The starting design is a 77-residue minibinder that lays one of its strands alongside a strand of its target, 3-dehydroquinate dehydratase.

Target sequence: MMRAAVLHGPNLNRLGKRRPDKYGHATLADIERDIDDTAARIGVAVQHFQSNHEGSLIDWLHERQDALDLIVVNPAGLTPYGYSLLDALNDTGLPFAVVHISPFAAVDGRTREDIFAASATVYASGMGWRGYAHALEALTAKVTRTPAPGSDGLRERPQALDDTLT

Starting design: MKEPAEILSAIVYREKNGQTTVDVETEEDEFQLGVRLDTPEERLEEFLHLKNGQYARVVLSLDEDGEPAAEVEVINR

Backbone model:
């Protein structure tokens, strides 16, 4: 069983209370439940950690990285400045996905303002809070394909695309 | 029974780190999905849930020359 960490950066504990027109109304707990549901479906064990402190995210990772296979991170406000967290992520040698709830303007092309993107195995932006689950699925599929047999085994979706309508 | 959201733009490019990225703009959503692909045999297929309840099916791959390619379509519920 793959073991993943989902790291939530500064202020994400305030989701559902600030700027719902930008971030939606889902709370961090709602998002963690969605991630956990997806993880259970795809056979991944998940640990969540949120902090407003870059150093706490780093310390958490240092303590647990030997028990991890995958990392999903939303660096939040650390995105343009969190070089210490980025160094810690890179030093794990583990593949990681970067998630942003709000869109990073695709035409803007300013990936240089997202210091994490260049190192990420998966980058997912603008998908709202569902982006975490999507990034976890994509990252898991990528890692499984690298050592594994089929390119589509873990990413197969049953007929759930169209749940009750047609 | 709603018509699918139209794809207004889909820009595929390869970043210096080898990540193949598609920037997608639909009538209702803007999103970016990228995956580091190491060989032409690798591909990522994802179904991304759009705001209107539809899905975008996104497939990122490399051609034989190592150039990025994407297939993007919006799927009705």
């Amino acid at each position: 069983m793959m073991r993943a960490a989902v790291l939530h950066g500064p202020n994400l504990n305030r989701l559902g209370k600030r700027r719902p027109d930008k971030y939606g109304h889902a709370t961090l707990a709602d998002i963690e439940r969605d991630i956990d549901d997806t993880a259970a479906r795809i056979g991944v064990a998940v640990q969540h950690f949120q902090s407003n402190h870059e150093g706490s995210l780093i310390d958490w990772l240092h303590e647990r990285q030997d028990a991890l296979d995958l990392i999903v991170v939303n660096p939040a406000g650390l995105t343009p400045y969190g070089y210490s967290l980025l160094d810690a992520l890179n030093d794990t040698g583990l593949p990681f996905a970067v998630v942003h709830i709000s869109p990073f303007a695709a035409v803007d092309g300013r990936t240089r303002e997202d210091i994490f993107a260049a190192s990420a195995t998966v980058y997912a932006s603008g998908m709202g809070w569902r982006g975490y689950a999507h990034a976890l699925e994509a990252l898991t599929a990528k890692v499984t394909r690298t050592p594994a047999p089929g390119s589509d085994g873990l990413r197969e979706r049953p007929q759930a695309l169209d749940d009750t309508l047609t | 029974m709603k018509e699918p959201a139209e794809i207004l733009s889909a820009i595929v490019y390869r970043e210096k780190n080898g990540q193949t990225t598609v920037d997608v703009e639909t009538e209702e959503d803007e999103f970016q999905l990228g995956v580091r692909l190491d060989t032409p045999e690798e591909r990522l297929e994802e179904f991304l849930h759009l705001k209107n309840g539809q899905y975008a099916r996104v497939v990122l791959s490399l051609d034989e020359d190592g150039e990025p390619a994407a297939e993007v379509e919006v799927i009705n519920r």

Binder residues Q32, G34 and R36, in strand 3, form backbone hydrogen bonds with target S125, Y123 and T121. The binder's F31, L33 and L48 gather around target M127, while its strand 4 and the preceding loop follow the target helix bearing H134, E137, A138 and K142. All structures, and every verdict on how a replacement affects binding, come from computation rather than measurement.

## Step 1: R77N

The binder's terminal R77 makes no lasting contact with the target. Does replacing it with asparagine matter?

Prediction: The variant is much less likely to bind, by the model, and cannot be placed reliably on the target. The contacts do not explain this.

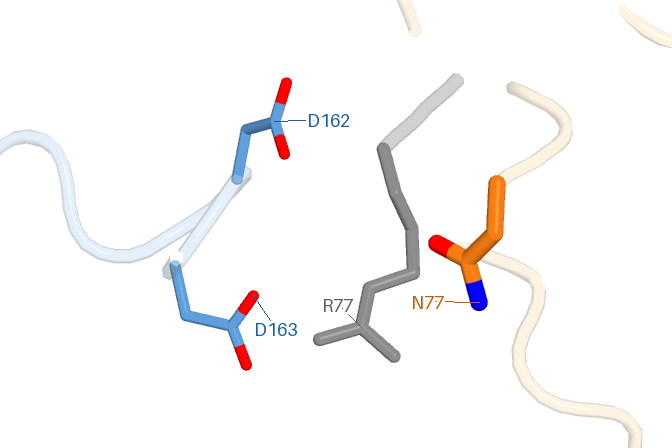
R77N near target D162 and D163, with the old side chain gray, the new one orange and target residues blue. Throughout, dashed lines are the polar contacts of just the one model drawn; some don't hold up in repeat predictions, and the text doesn't count them.

## Step 2: R43D

Binder loop residue R43 hydrogen-bonds through its backbone to target R145. What happens if aspartate reverses its charge?

Prediction: Binding is expected to be far weaker, and no dependable bound arrangement emerges. A backbone contact alone cannot account for the loss.

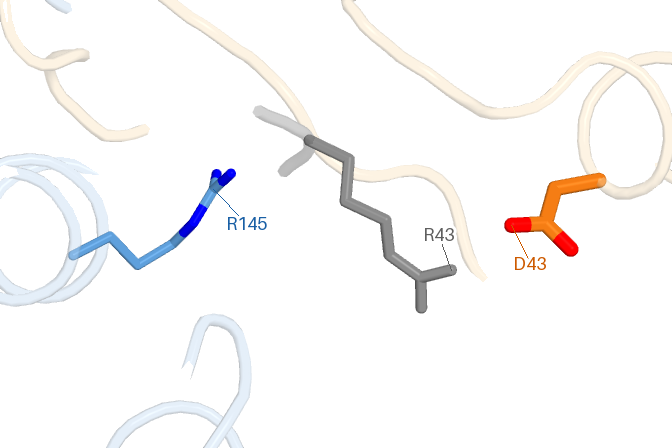
R43D overlaid on the earlier pose, beside target R145.

## Step 3: R43K

Lysine keeps the positive charge at this same binder position beside target R145. Can it stand in for arginine?

Prediction: This variant is predicted to bind much worse, with no convincing placement to show why. The starting design remains the current lead.

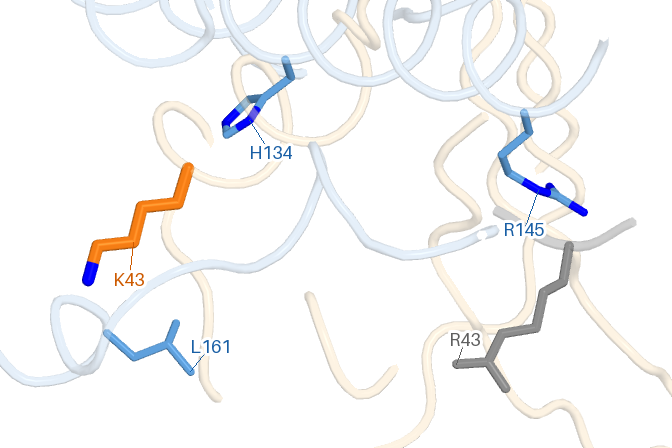
R43K overlaid on the earlier pose, with target H134, R145 and L161.

## Step 4: L48V

In binder strand 4, L48 rests against target M127 and H134. How does the smaller valine fare?

Prediction: The modelled interface improves, and this becomes the current lead. V48 keeps its contact with target M127, while binder E46 leaves target A138 to touch and hydrogen-bond with H134. Valine suits strands, and its shorter reach may give that neighbor room.

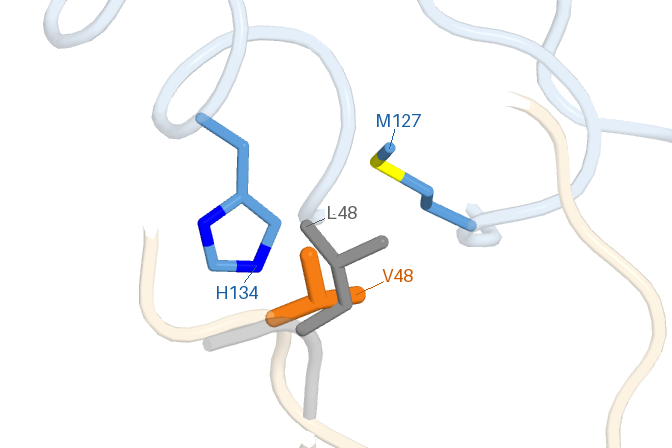
L48V with target M127 and H134.

## Step 5: L37K

Binder loop residue L37 only grazes target K142. What does lysine do here?

Prediction: The replacement is predicted to destabilize the complex greatly. K37 finds no steady partner, and binder F47 loses a backbone hydrogen bond to target H134, although binder R36 and H49 gain bonds to target A120 and R130. Repulsion from target K142 may contribute.

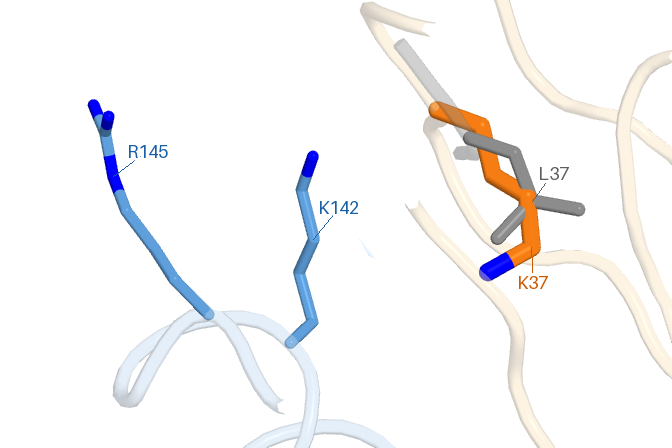
L37K with target K142 and R145.

## Step 6: L44Y

L44, in binder strand 4, sits against A138 of the target helix. How does the larger tyrosine compare?

Prediction: The modelled interface deteriorates sharply. Y44 touches target A138 and A141 and hydrogen-bonds to the A138 backbone, but the binder shifts. Its V35, E46 and F47 lose contacts with target K142, E137 and H134, respectively, suggesting that the ring fits only at its neighbors' expense.

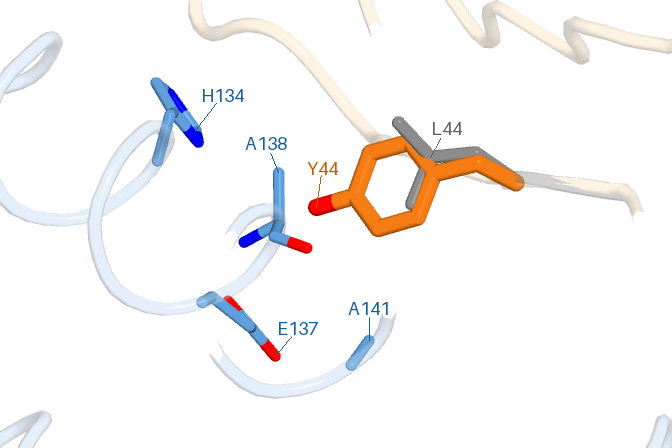
L44Y with target H134, E137, A138 and A141.

## Step 7: R43K alongside V48

The current lead carries V48, and its R43 backbone still bonds to target R145. What does lysine do in this setting?

Prediction: Computed binding is essentially unchanged, so the current lead keeps R43. The binder shifts, and K43 brushes target A148, S151, D152 and G153. The contrast with step 3 suggests that a replacement's effect can depend on the surrounding design.

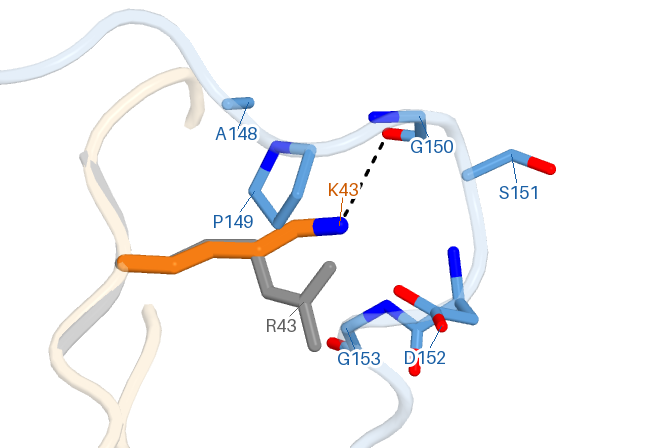
R43K with the target stretch from A148 to G153.

## Step 8: Q32M

Q32, in binder strand 3, lies against target Y123 and pairs its backbone with target S125. Does methionine change anything?

Prediction: The variant is predicted to bind about as well and is not carried forward. M32 preserves both contacts, so the glutamine amide appears dispensable.

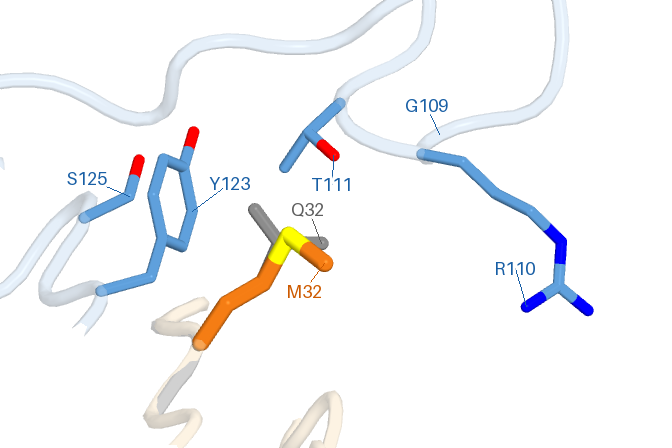
Q32M with target residues including Y123 and S125.

## Step 9: E46R and F47N

Binder E46 hydrogen-bonds to target H134 and lies against the similarly charged E137, while binder F47 bonds to H134 through its backbone. What if they become arginine and asparagine?

Prediction: The modelled interface holds about level, and neither replacement is kept. R46 forms a salt bridge with target E137, but N47 only skims H134. Binder H49 also loses its bond to H134, and binder V35 its contact with target K142. Gains and losses may cancel.

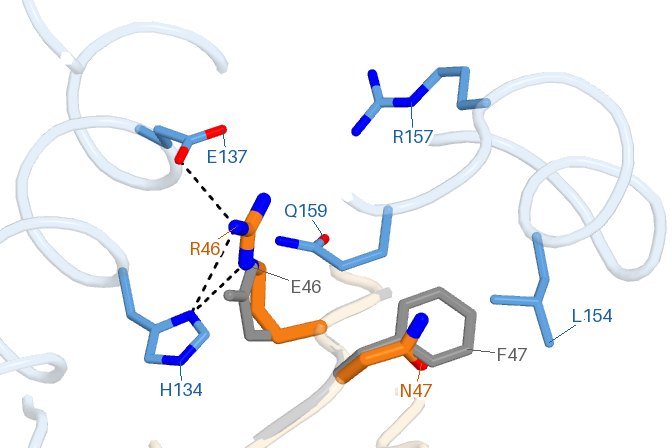
E46R and F47N with target residues including H134 and E137.

## Step 10: F31Q

The ring of F31, in binder strand 3, covers target loop residues G126 and M127. How does polar glutamine compare?

Prediction: The design is predicted to bind more weakly. Q31 retains M127 but lets go of G126, probably covering the loop less well. New contacts from binder E30 to target P103 and binder V48 to target H134 do not compensate.

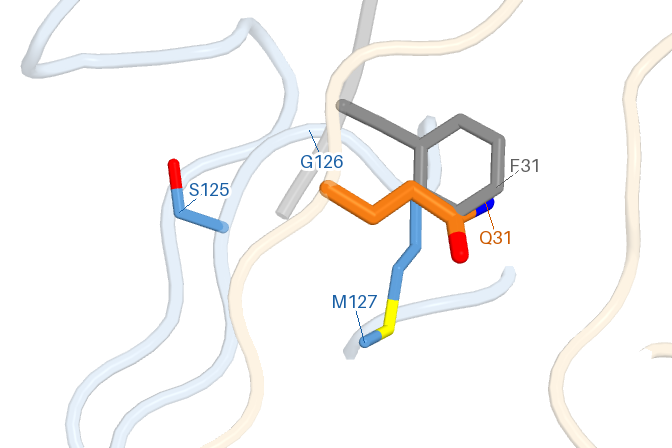
F31Q with target S125, G126 and M127.

## Step 11: E30L and F31H

Binder E30 lightly brushes target P103, A106, S125 and G126, next to where F31 meets G126 and M127. What follows from placing leucine at 30 and histidine at 31?

Prediction: By the model, binding becomes much less likely. L30 makes only glancing contacts, while H31 touches target G126 and bonds to its backbone but loses M127. Reduced hydrophobic cover is a plausible cause, though the two replacements cannot be separated.

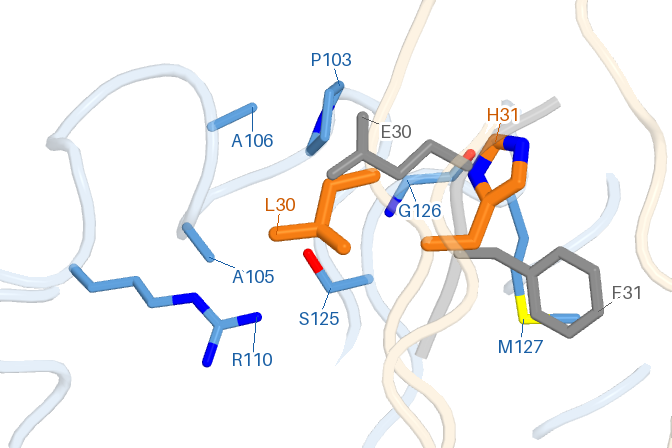
E30L and F31H with target residues including P103, G126 and M127.

## Step 12: V35K

V35, in binder strand 3, nestles against target V122 and K142. What is the effect of lysine?

Prediction: Far worse binding is predicted, with no trustworthy bound structure. A long, positive side chain probably fits poorly between a hydrophobic residue and another lysine.

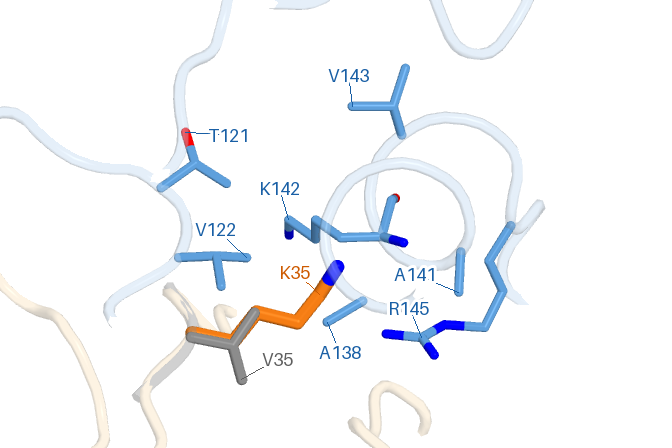
V35K overlaid on the earlier pose, with target residues including V122 and K142.

## Step 13: V48R

Binder V48 touches target M127. How does arginine fare in its place?

Prediction: The replacement is predicted to destabilize the complex severely, leaving the binder's position uncertain. Both leucine and valine reach M127, so this site likely prefers a compact, nonpolar group.

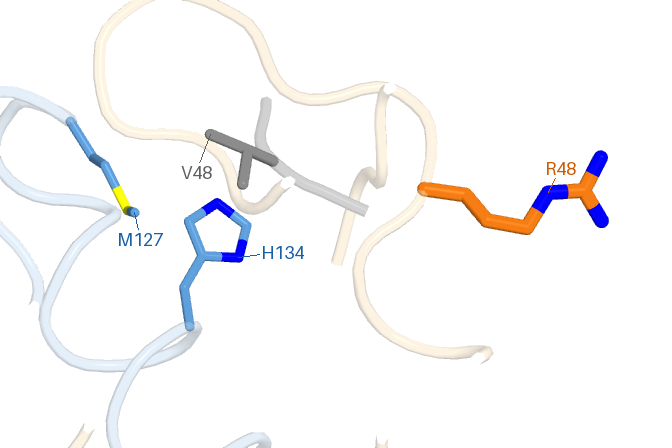
V48R overlaid on the earlier pose, with target M127 and H134.

## Step 14: E46L

Binder E46 still hydrogen-bonds to target H134 and sits against target E137. What happens when leucine removes both its charge and its hydrogen-bonding group?

Prediction: The design is predicted to bind more tightly and becomes the current lead. L46 lies against target H134, E137 and A138. Relief of charge repulsion and added nonpolar contact probably outweigh the lost bond.

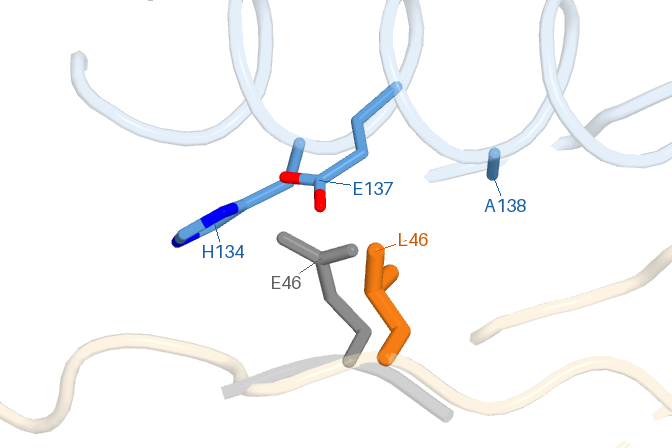
E46L with target H134, E137 and A138.

## Step 15: Q19R and Q32V

Q19, in binder strand 2, hydrogen-bonds to the backbone of target A117 and A120, while binder Q32 meets target Y123 and S125. What do arginine at 19 and valine at 32 do together?

Prediction: The pair is predicted to stabilize the complex, and both join the current lead. R19 keeps the hydrogen bonds and also stretches along target T121, V122 and Y123, while V32 preserves the contacts of Q32. Arginine's reach and valine's preference for strands may each help, but neither is tested alone.

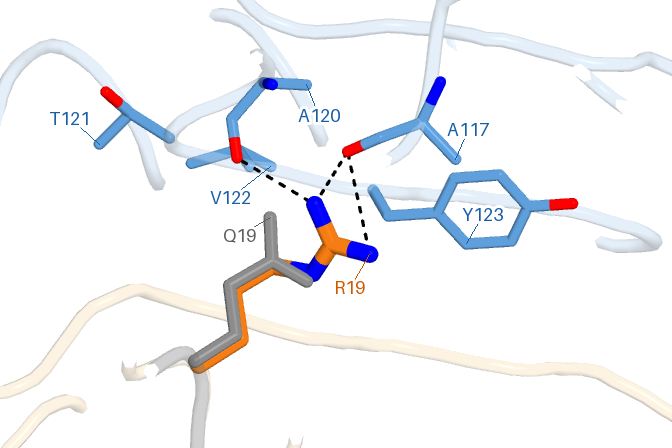
Q19R with target A117, A120, T121, V122 and Y123.

## Step 16: E42K and R43E

In the binder loop, E42 forms a salt bridge with target K142, and the R43 backbone bonds to target R145. What if both binder charges are reversed?

Prediction: The modelled interface deteriorates greatly. The binder shifts, K42 meets target P147, and E43 forms a salt bridge with target R155. Both original links disappear, as does the contact between binder L46 and target A138, and the new contacts seem a poor exchange.

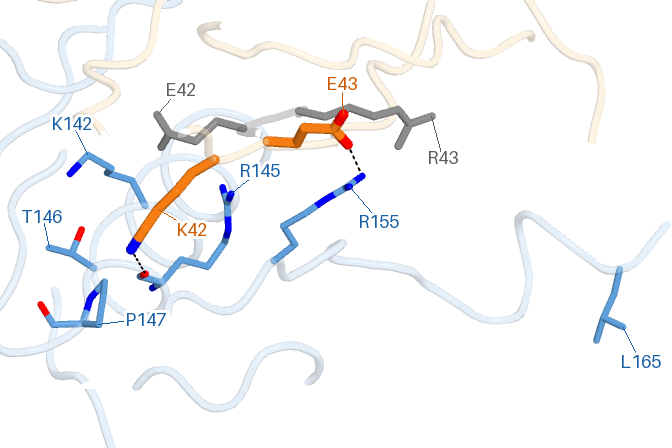
E42K and R43E with target residues including K142, R145, P147 and R155.

## Step 17: F31S

Binder F31 still rests on target G126 and M127. What does a small serine do there?

Prediction: The variant is predicted to bind much more weakly. S31 hydrogen-bonds to the target G126 backbone and still touches M127, but this apparently cannot substitute for a broad hydrophobic ring.

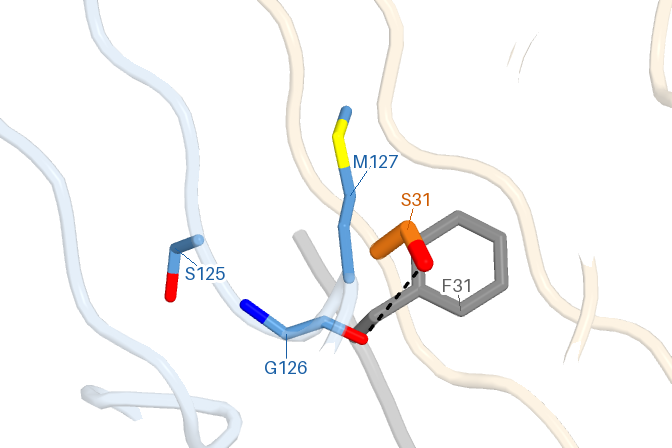
F31S with target S125, G126 and M127.

## What the predictions favor

The best design overall comes from step 15. It carries Q19R, Q32V, E46L and L48V and is predicted to bind far better than the start, with a confidently modelled interface.

Final design: MKEPAEILSAIVYREKNGRTTVDVETEEDEFVLGVRLDTPEERLELFVHLKNGQYARVVLSLDEDGEPAAEVEVINR

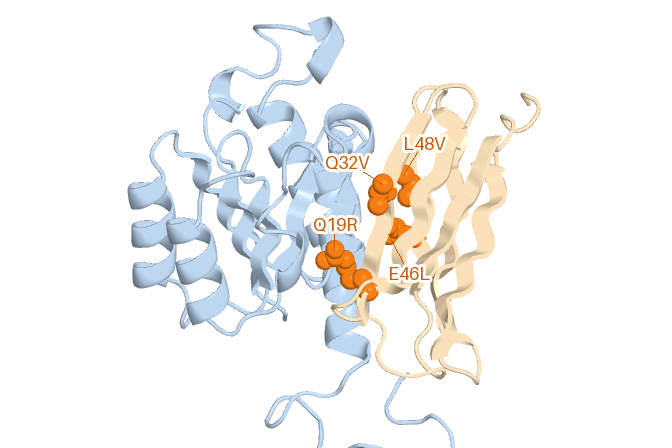
The final complex, with the target pale blue, the binder pale orange and the side chains that differ from the start as orange spheres.

The predictions favor a binder strand that pairs with target T121, Y123 and S125 through the backbone of positions 36, 34 and 32. Around target M127 they favor hydrophobic cover, supplied by binder F31, L33 and a compact V48. Binder V35 sits against target V122, and leucines at 44 and 46 suit the target helix around A138.

At the edges, the favored binder keeps acidic D38 and E42 beside target K142. Its arginine at 19, introduced together with valine at 32, reaches the target backbone at A117 and A120.

The predictions disfavor polar replacements at binder position 31, positive charges at 35, 37 or 48, a bulky tyrosine at 44, and reversing the charges at 42 and 43 together. Arginine is also the safer choice at 43 and 77, although the contacts do not show why.